The starting design is a 124-residue nanobody (VHH) that sits against an HTH araC/xylS-type domain-containing protein from Eubacteriales, covering a short loop and the helices beside it.

Target sequence, possibly one domain of the protein: MPREKEAYRDNLEALKSFLHGKYKDNRHLMTIKDVCEYLGRSFDYVQKHYNIDKKGISIETFARNLS

Starting design: QVQLVESVGGLVQPGDSLRLSCAASGPDFDNYFFAWFRQVPGKEREFVSHIGRYGVTFYADSVEGRFTISRDSAKRTVYLQMNTLAPEDTAAYYCAAVDAKKPVDDDPSDYDSWGQGTLVTVSS

Numbering runs sequentially along each chain and follows no antibody scheme. The binder's CDR2 supplies a largely hydrophobic face: Y54 rests on target F18 and Y38, V56 on target Y38, L39 and L66, and F58 on target L39, R41 and Y45. CDR3 meets the target's G40–R41–S42 loop with hydrogen bonds and a salt bridge, while binder F33 in CDR1 and H50 in CDR2 lean on the same loop. All structures and binding outcomes here are computed, and none has been measured. Each candidate is made from, and compared with, the working design, meaning the best so far.

The first candidate combines P103→H and D106→W in CDR3. The proline lies against target R41, and the aspartate forms a salt bridge with it. With these substitutions in place, the binder is predicted to hold the target more loosely, and it has no reliable pose. Losing the charge pair while adding bulky rings is a plausible cause. The starting design stays.

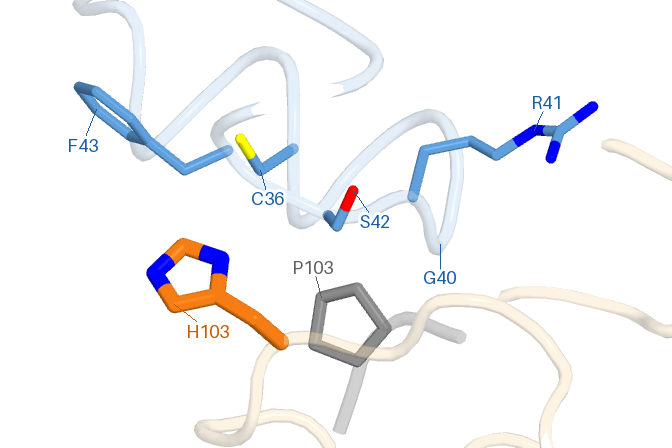
P103→H near target G40, R41 and S42, with the old side chain gray, the new one orange and target residues blue. The close-ups each come from a single predicted structure, whose polar contacts are dashed; the text follows the consensus of the predictions, so the two can differ.

The next substitutions are Y54→F and D105→P. Binder Y54 touches target F18 and Y38, and D105 hydrogen-bonds to target S42. The pair leaves the nanobody a weaker predicted binder and is set aside. Its placement is uncertain, though proline cannot make the aspartate's side-chain bond and may bend CDR3 unfavorably.

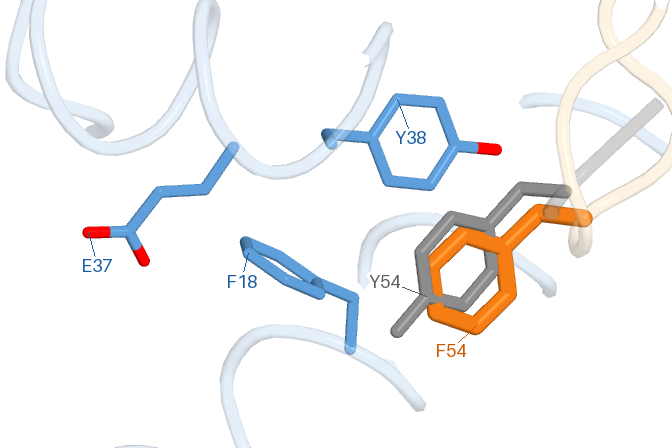
Y54→F beside target F18, E37 and Y38.

Y54→S and F58→Y alter two CDR2 rings, the first lying on target F18 and Y38, the second on target L39, R41 and Y45. In silico, affinity declines relative to the working design, and no dependable binding mode emerges. Serine gives up an aromatic surface, but the added hydroxyl at 58 could also matter. Neither is kept.

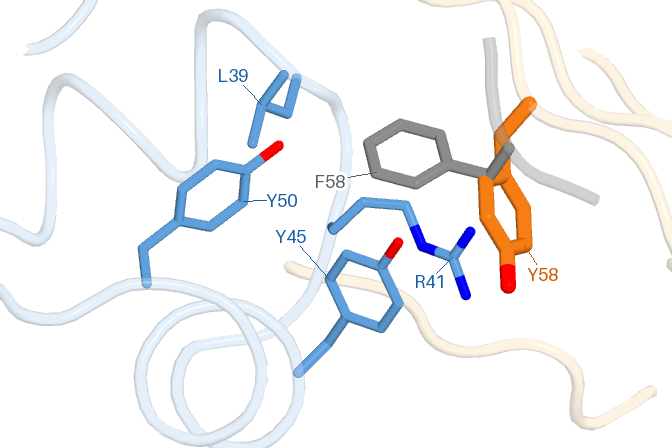
F58→Y among target L39, R41, Y45 and Y50.

K102→Y comes with D105→G. The lysine has no lasting contact with the target, while the aspartate bonds to target S42. There is reason to expect much stronger binding from this pair, which enters the working design. Y102 also finds no steady partner, but the G105 backbone bonds to target R41. Binder H50 now lies against target G40 and hydrogen-bonds to the backbones of L39 and G40. Glycine may let the binder settle closer to the loop, although its effect is not separated from the tyrosine's.

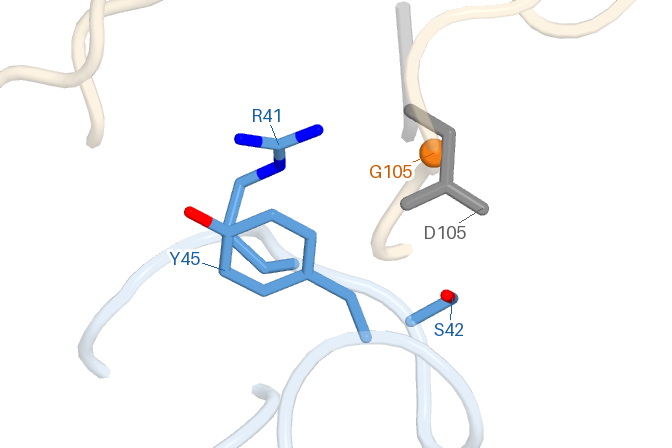
D105→G beside target R41, S42 and Y45.

G52→S and P103→G replace a CDR2 glycine that grazes target L39 and a proline that now rests on target C36, E37, G40 and R41. Once both are made, the modelled binder holds more loosely, so the working design stands. S52 brushes target Y38 and L39, and G103 makes backbone-to-backbone bonds with target G40 and R41. Binder Y54 gains contact with target E37, and Y102 with target C36 and G40. However, H50 loses its hold on target L39 and G40, which may outweigh those gains.

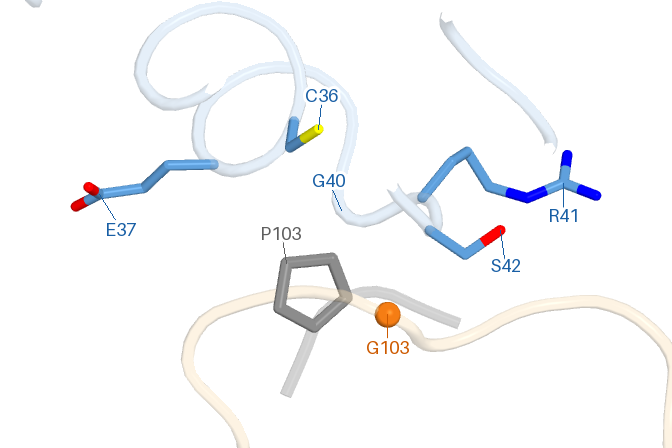
P103→G with target C36, E37, G40, R41 and S42.

G52→F and G105→N add side chains to two glycines, one just reaching target L39 and the other bonded through its backbone to target R41. They leave a far weaker binder by prediction and are dropped. The candidate cannot be placed with confidence. A phenyl ring probably needs more room than position 52 offers.

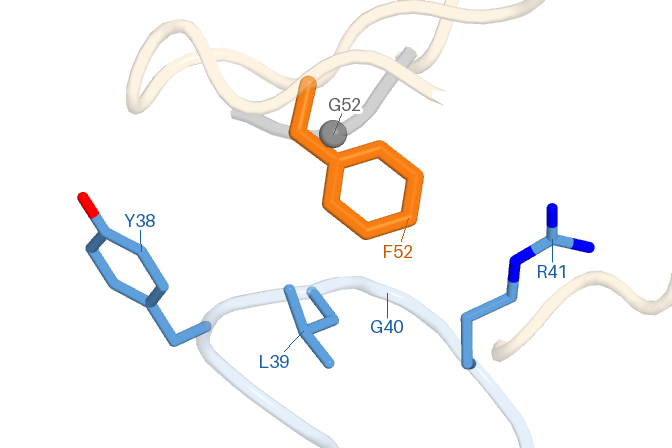
G52→F beside target Y38, L39, G40 and R41.

Another candidate carries F33→N and V104→I. Binder F33 leans on target G40, and the V104 backbone bonds to target G40, R41 and S42. Computed affinity falls below that of the working design, which is retained. N33 has no steady contact, and I104 presses on target G40 and R41, keeping those bonds but losing the one to S42. Binder H50 trades its contacts with target L39 and G40 for a bond to R41, while Y54 touches and bonds to target E37. The larger isoleucine may shift the backbone pairing.

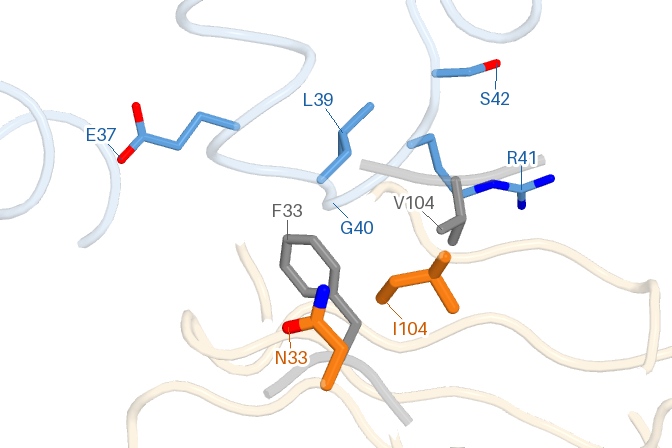
V104→I and F33→N with target E37, L39, G40, R41 and S42.

P103→G and G105→S change the proline lying across target C36, E37, G40 and R41, and the glycine bonded to target R41. Binding is expected to be much weaker, and the candidate is discarded. With no trustworthy pose, contacts cannot explain this. One possibility is that position 105 needs a backbone shape that glycine adopts most easily.

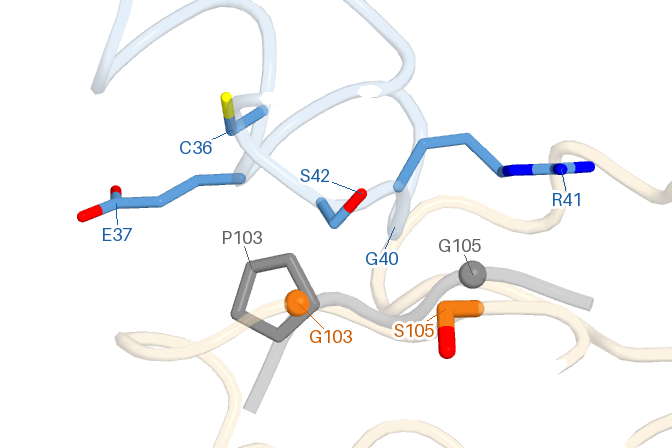
P103→G and G105→S near target E37, G40, R41 and S42.

G52→F is next paired with G105→M, at the glycines that skim target L39 and bond to target R41, respectively. Carrying both, the binder is predicted to bind far more loosely and has no settled position. Crowding is a likely reason, since each site goes from no side chain to a large one. Both glycines stay.

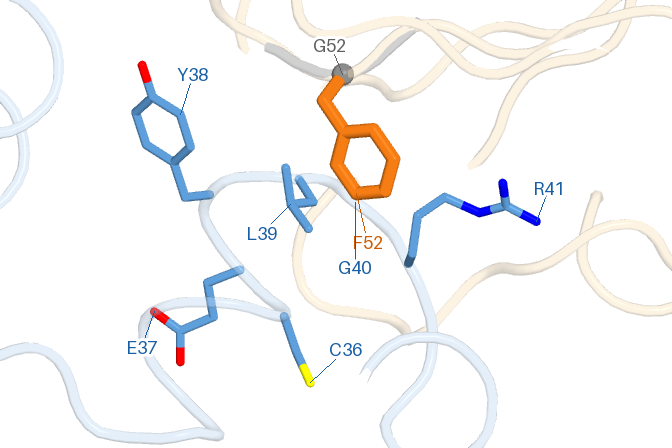
G52→F laid onto the earlier design's pose, with target residues C36 through R41.

F33→N and P103→G remove the phenyl ring on target G40 and the proline ring on target C36, E37, G40 and R41. Together they make the nanobody a stronger predicted binder and are carried forward. N33 only brushes target G40, and G103 lightly meets target G40, R41 and S42. Binder H50 loses its bond to target L39, and V56 its contact with target L66, so the contacts do not explain the gain. Each substitution has fared worse with other partners, which suggests that their value depends on the combination.

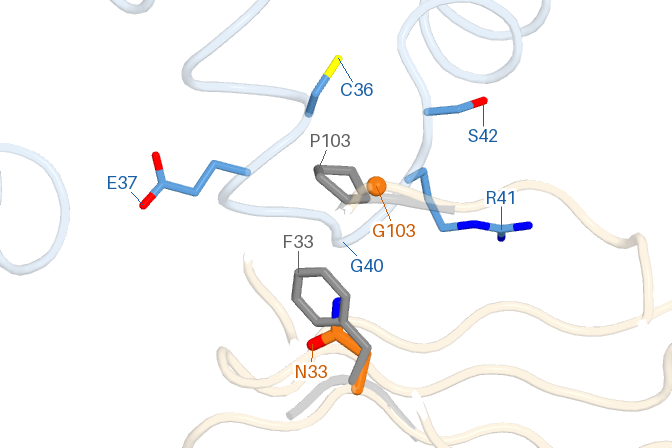
P103→G and F33→N with target C36, E37, G40, R41 and S42.

G52→E and F58→I both fall in CDR2, where the glycine grazes target L39 and the phenylalanine covers target L39, R41 and Y45. In silico, affinity drops far below the working design's, and the pair is rejected. No reliable pose is found. Glutamate may force bulk and charge into a tight, partly hydrophobic spot.

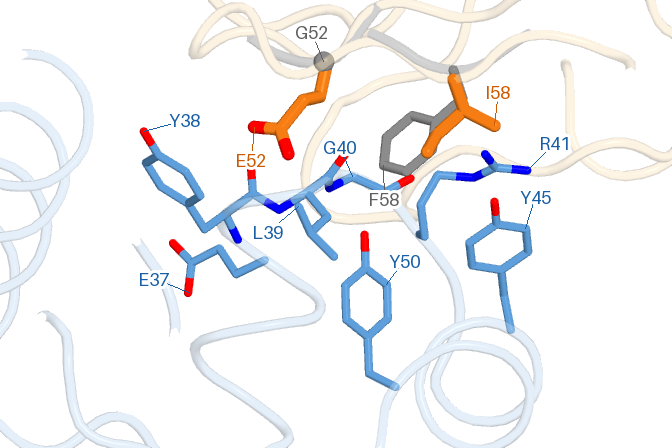
F58→I and G52→E laid onto the earlier design's pose, near target Y38, L39, R41 and Y45.

F58→I then appears with G103→A, changing the ring on target L39, R41 and Y45 and the glycine that skims the target loop. There is reason to expect weaker binding, so neither is adopted. I58 retains target R41 and Y45 but loses L39, and A103 rests on target R41. A branched side chain seems to span this patch less well than a flat ring, though alanine may share the cost.

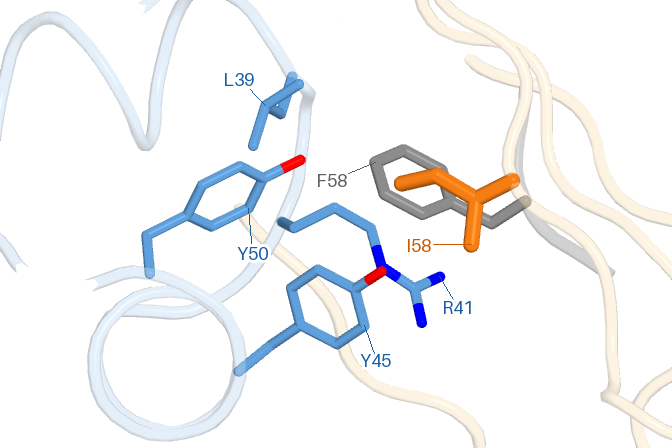
F58→I among target L39, R41, Y45 and Y50.

V56→A and K101→S shorten a valine touching target Y38 and L39 and a CDR3 lysine with no regular partner. With the two in place, predicted binding is looser, and the working design is unchanged. A56 reaches only target L39, while binder Y54 picks up target E37. Reduced hydrophobic cover over target Y38 is the likeliest explanation.

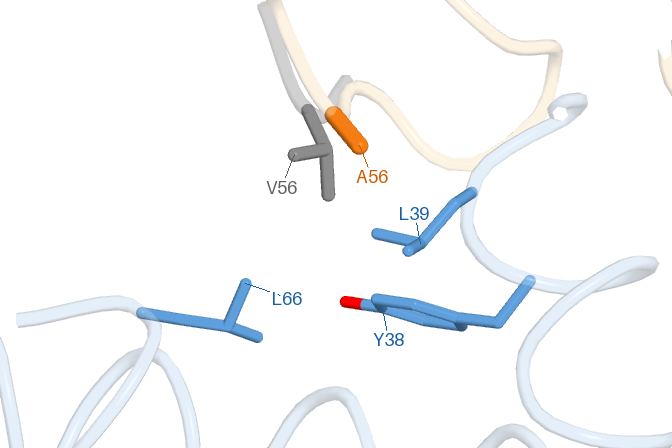
V56→A beside target Y38, L39 and L66.

G52→S is combined with V98→A. The glycine just meets target L39, and the CDR3 valine has no persistent target contact. The result is a stronger binder by computation, and it becomes the working design. S52 hydrogen-bonds to the backbone of target Y38 and nestles against L39, while binder Y54 gains packing and a hydrogen bond with target E37. Serine appears small enough to fit while offering a hydroxyl. It lacks this bond in the earlier, weaker serine candidate, so its surroundings, perhaps including A98 or N33, probably matter.

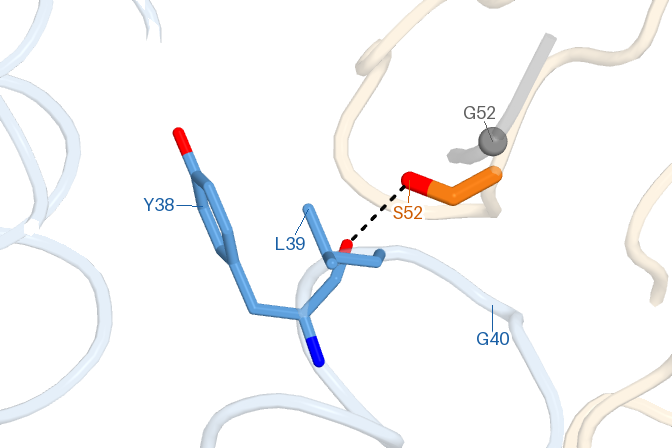
G52→S beside target Y38, L39 and G40.

S52→Q and Y54→L replace the serine engaged with target Y38 and L39, and the tyrosine that lies on target F18, E37 and Y38 and bonds to E37. Modelled affinity declines sharply against the working design, which stays, and the pose is unresolved. Glutamine may be too long for the site, and leucine offers neither a ring nor a hydroxyl.

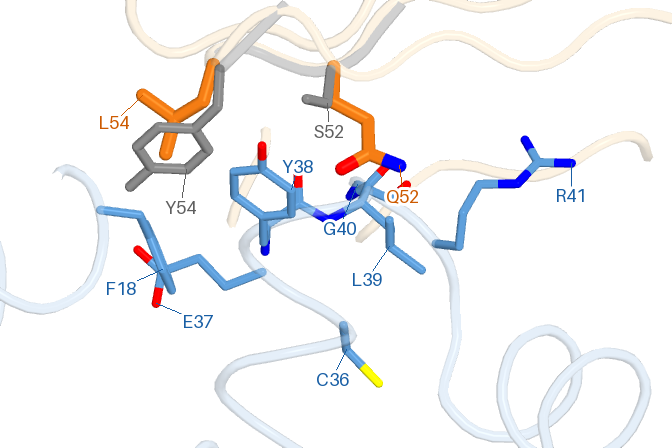
Y54→L and S52→Q laid onto the earlier design's pose, near target F18, E37, Y38 and L39.

S52→A and G105→N alter the serine bonded to the target Y38 backbone and the glycine bonded to target R41. They are expected to weaken binding and are not kept. A52 still touches target L39 but loses the hydrogen bond. N105 keeps the backbone bond to target R41 and adds a bond to S42. That addition apparently fails to offset the missing hydroxyl, the loss of glycine's flexibility, or both.

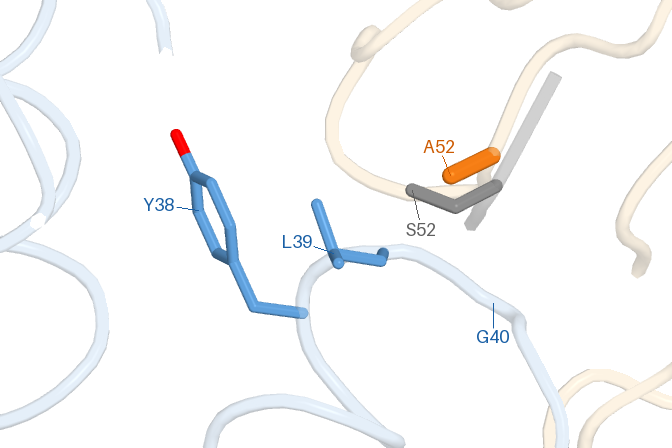
S52→A beside target Y38, L39 and G40.

V56→Y and V104→T exchange two valines. In the working design V56 rests only on target Y38, and V104 pairs backbone to backbone with target G40 and S42. Once these substitutions are made, the binder is predicted to bind more tightly, and both are kept. Y56 spreads across target Y38, L39 and L66, while T104 preserves the backbone pairing. The ring's wider reach is a plausible source of the gain, though the more polar threonine may contribute.

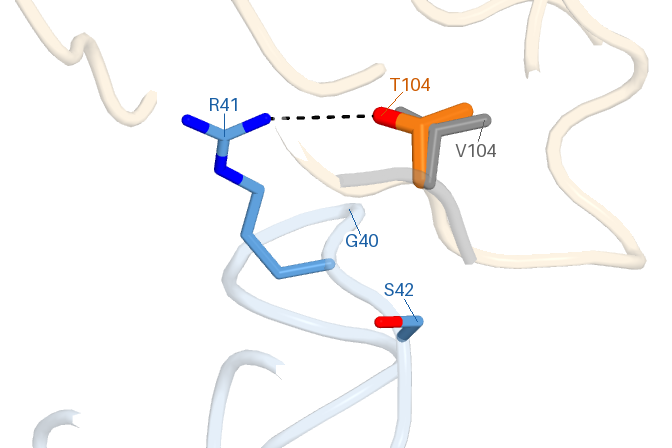
V104→T beside target G40, R41 and S42.

This candidate is the best overall, with predicted binding far stronger than the start's and a confidently modelled interface. It carries F33→N, G52→S, V56→Y, V98→A, K102→Y, P103→G, V104→T and D105→G.

Final design: QVQLVESVGGLVQPGDSLRLSCAASGPDFDNYNFAWFRQVPGKEREFVSHISRYGYTFYADSVEGRFTISRDSAKRTVYLQMNTLAPEDTAAYYCAAADAKYGTGDDPSDYDSWGQGTLVTVSS

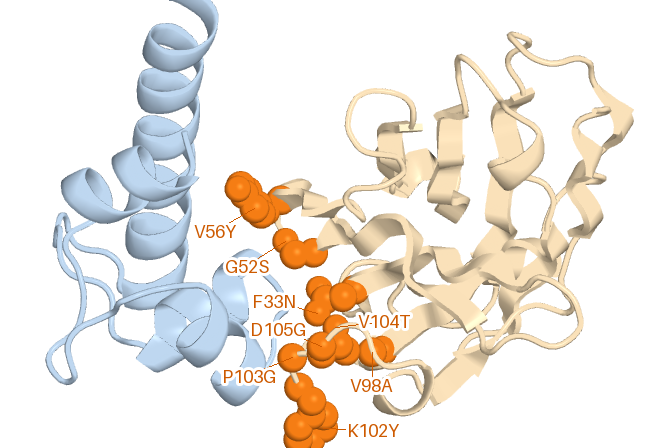
The whole final complex, with the target pale blue, the binder pale orange and side chains that differ from the start as orange spheres.

For this target, the predictions favor an aromatic CDR2 face. Binder Y54 covers target F18 and Y38 and bonds to E37, Y56 spans target Y38, L39 and L66, and F58 lies over target L39, R41 and Y45. Beside them, position 52 is best served by a small hydrogen-bonding side chain, with serine reaching the target Y38 backbone. H50, never substituted here, holds target G40 and R41.

Along the target loop, the predictions favor backbone recognition backed by a negative charge. Binder position 104, as threonine or valine, pairs with target G40 and S42, glycine at 105 bonds to target R41, and D106 forms the salt bridge with that arginine. Asparagine at 33 and glycine at 103 are favored together, despite making little contact.

The predictions argue against large side chains at 52, loss of the rings at 54 or 58, a smaller residue at 56, replacement of G105 and removal of the charge at 106. Every candidate changes two positions, so these preferences are inferences from pairs, and a substitution that fares poorly with one partner may do well with another.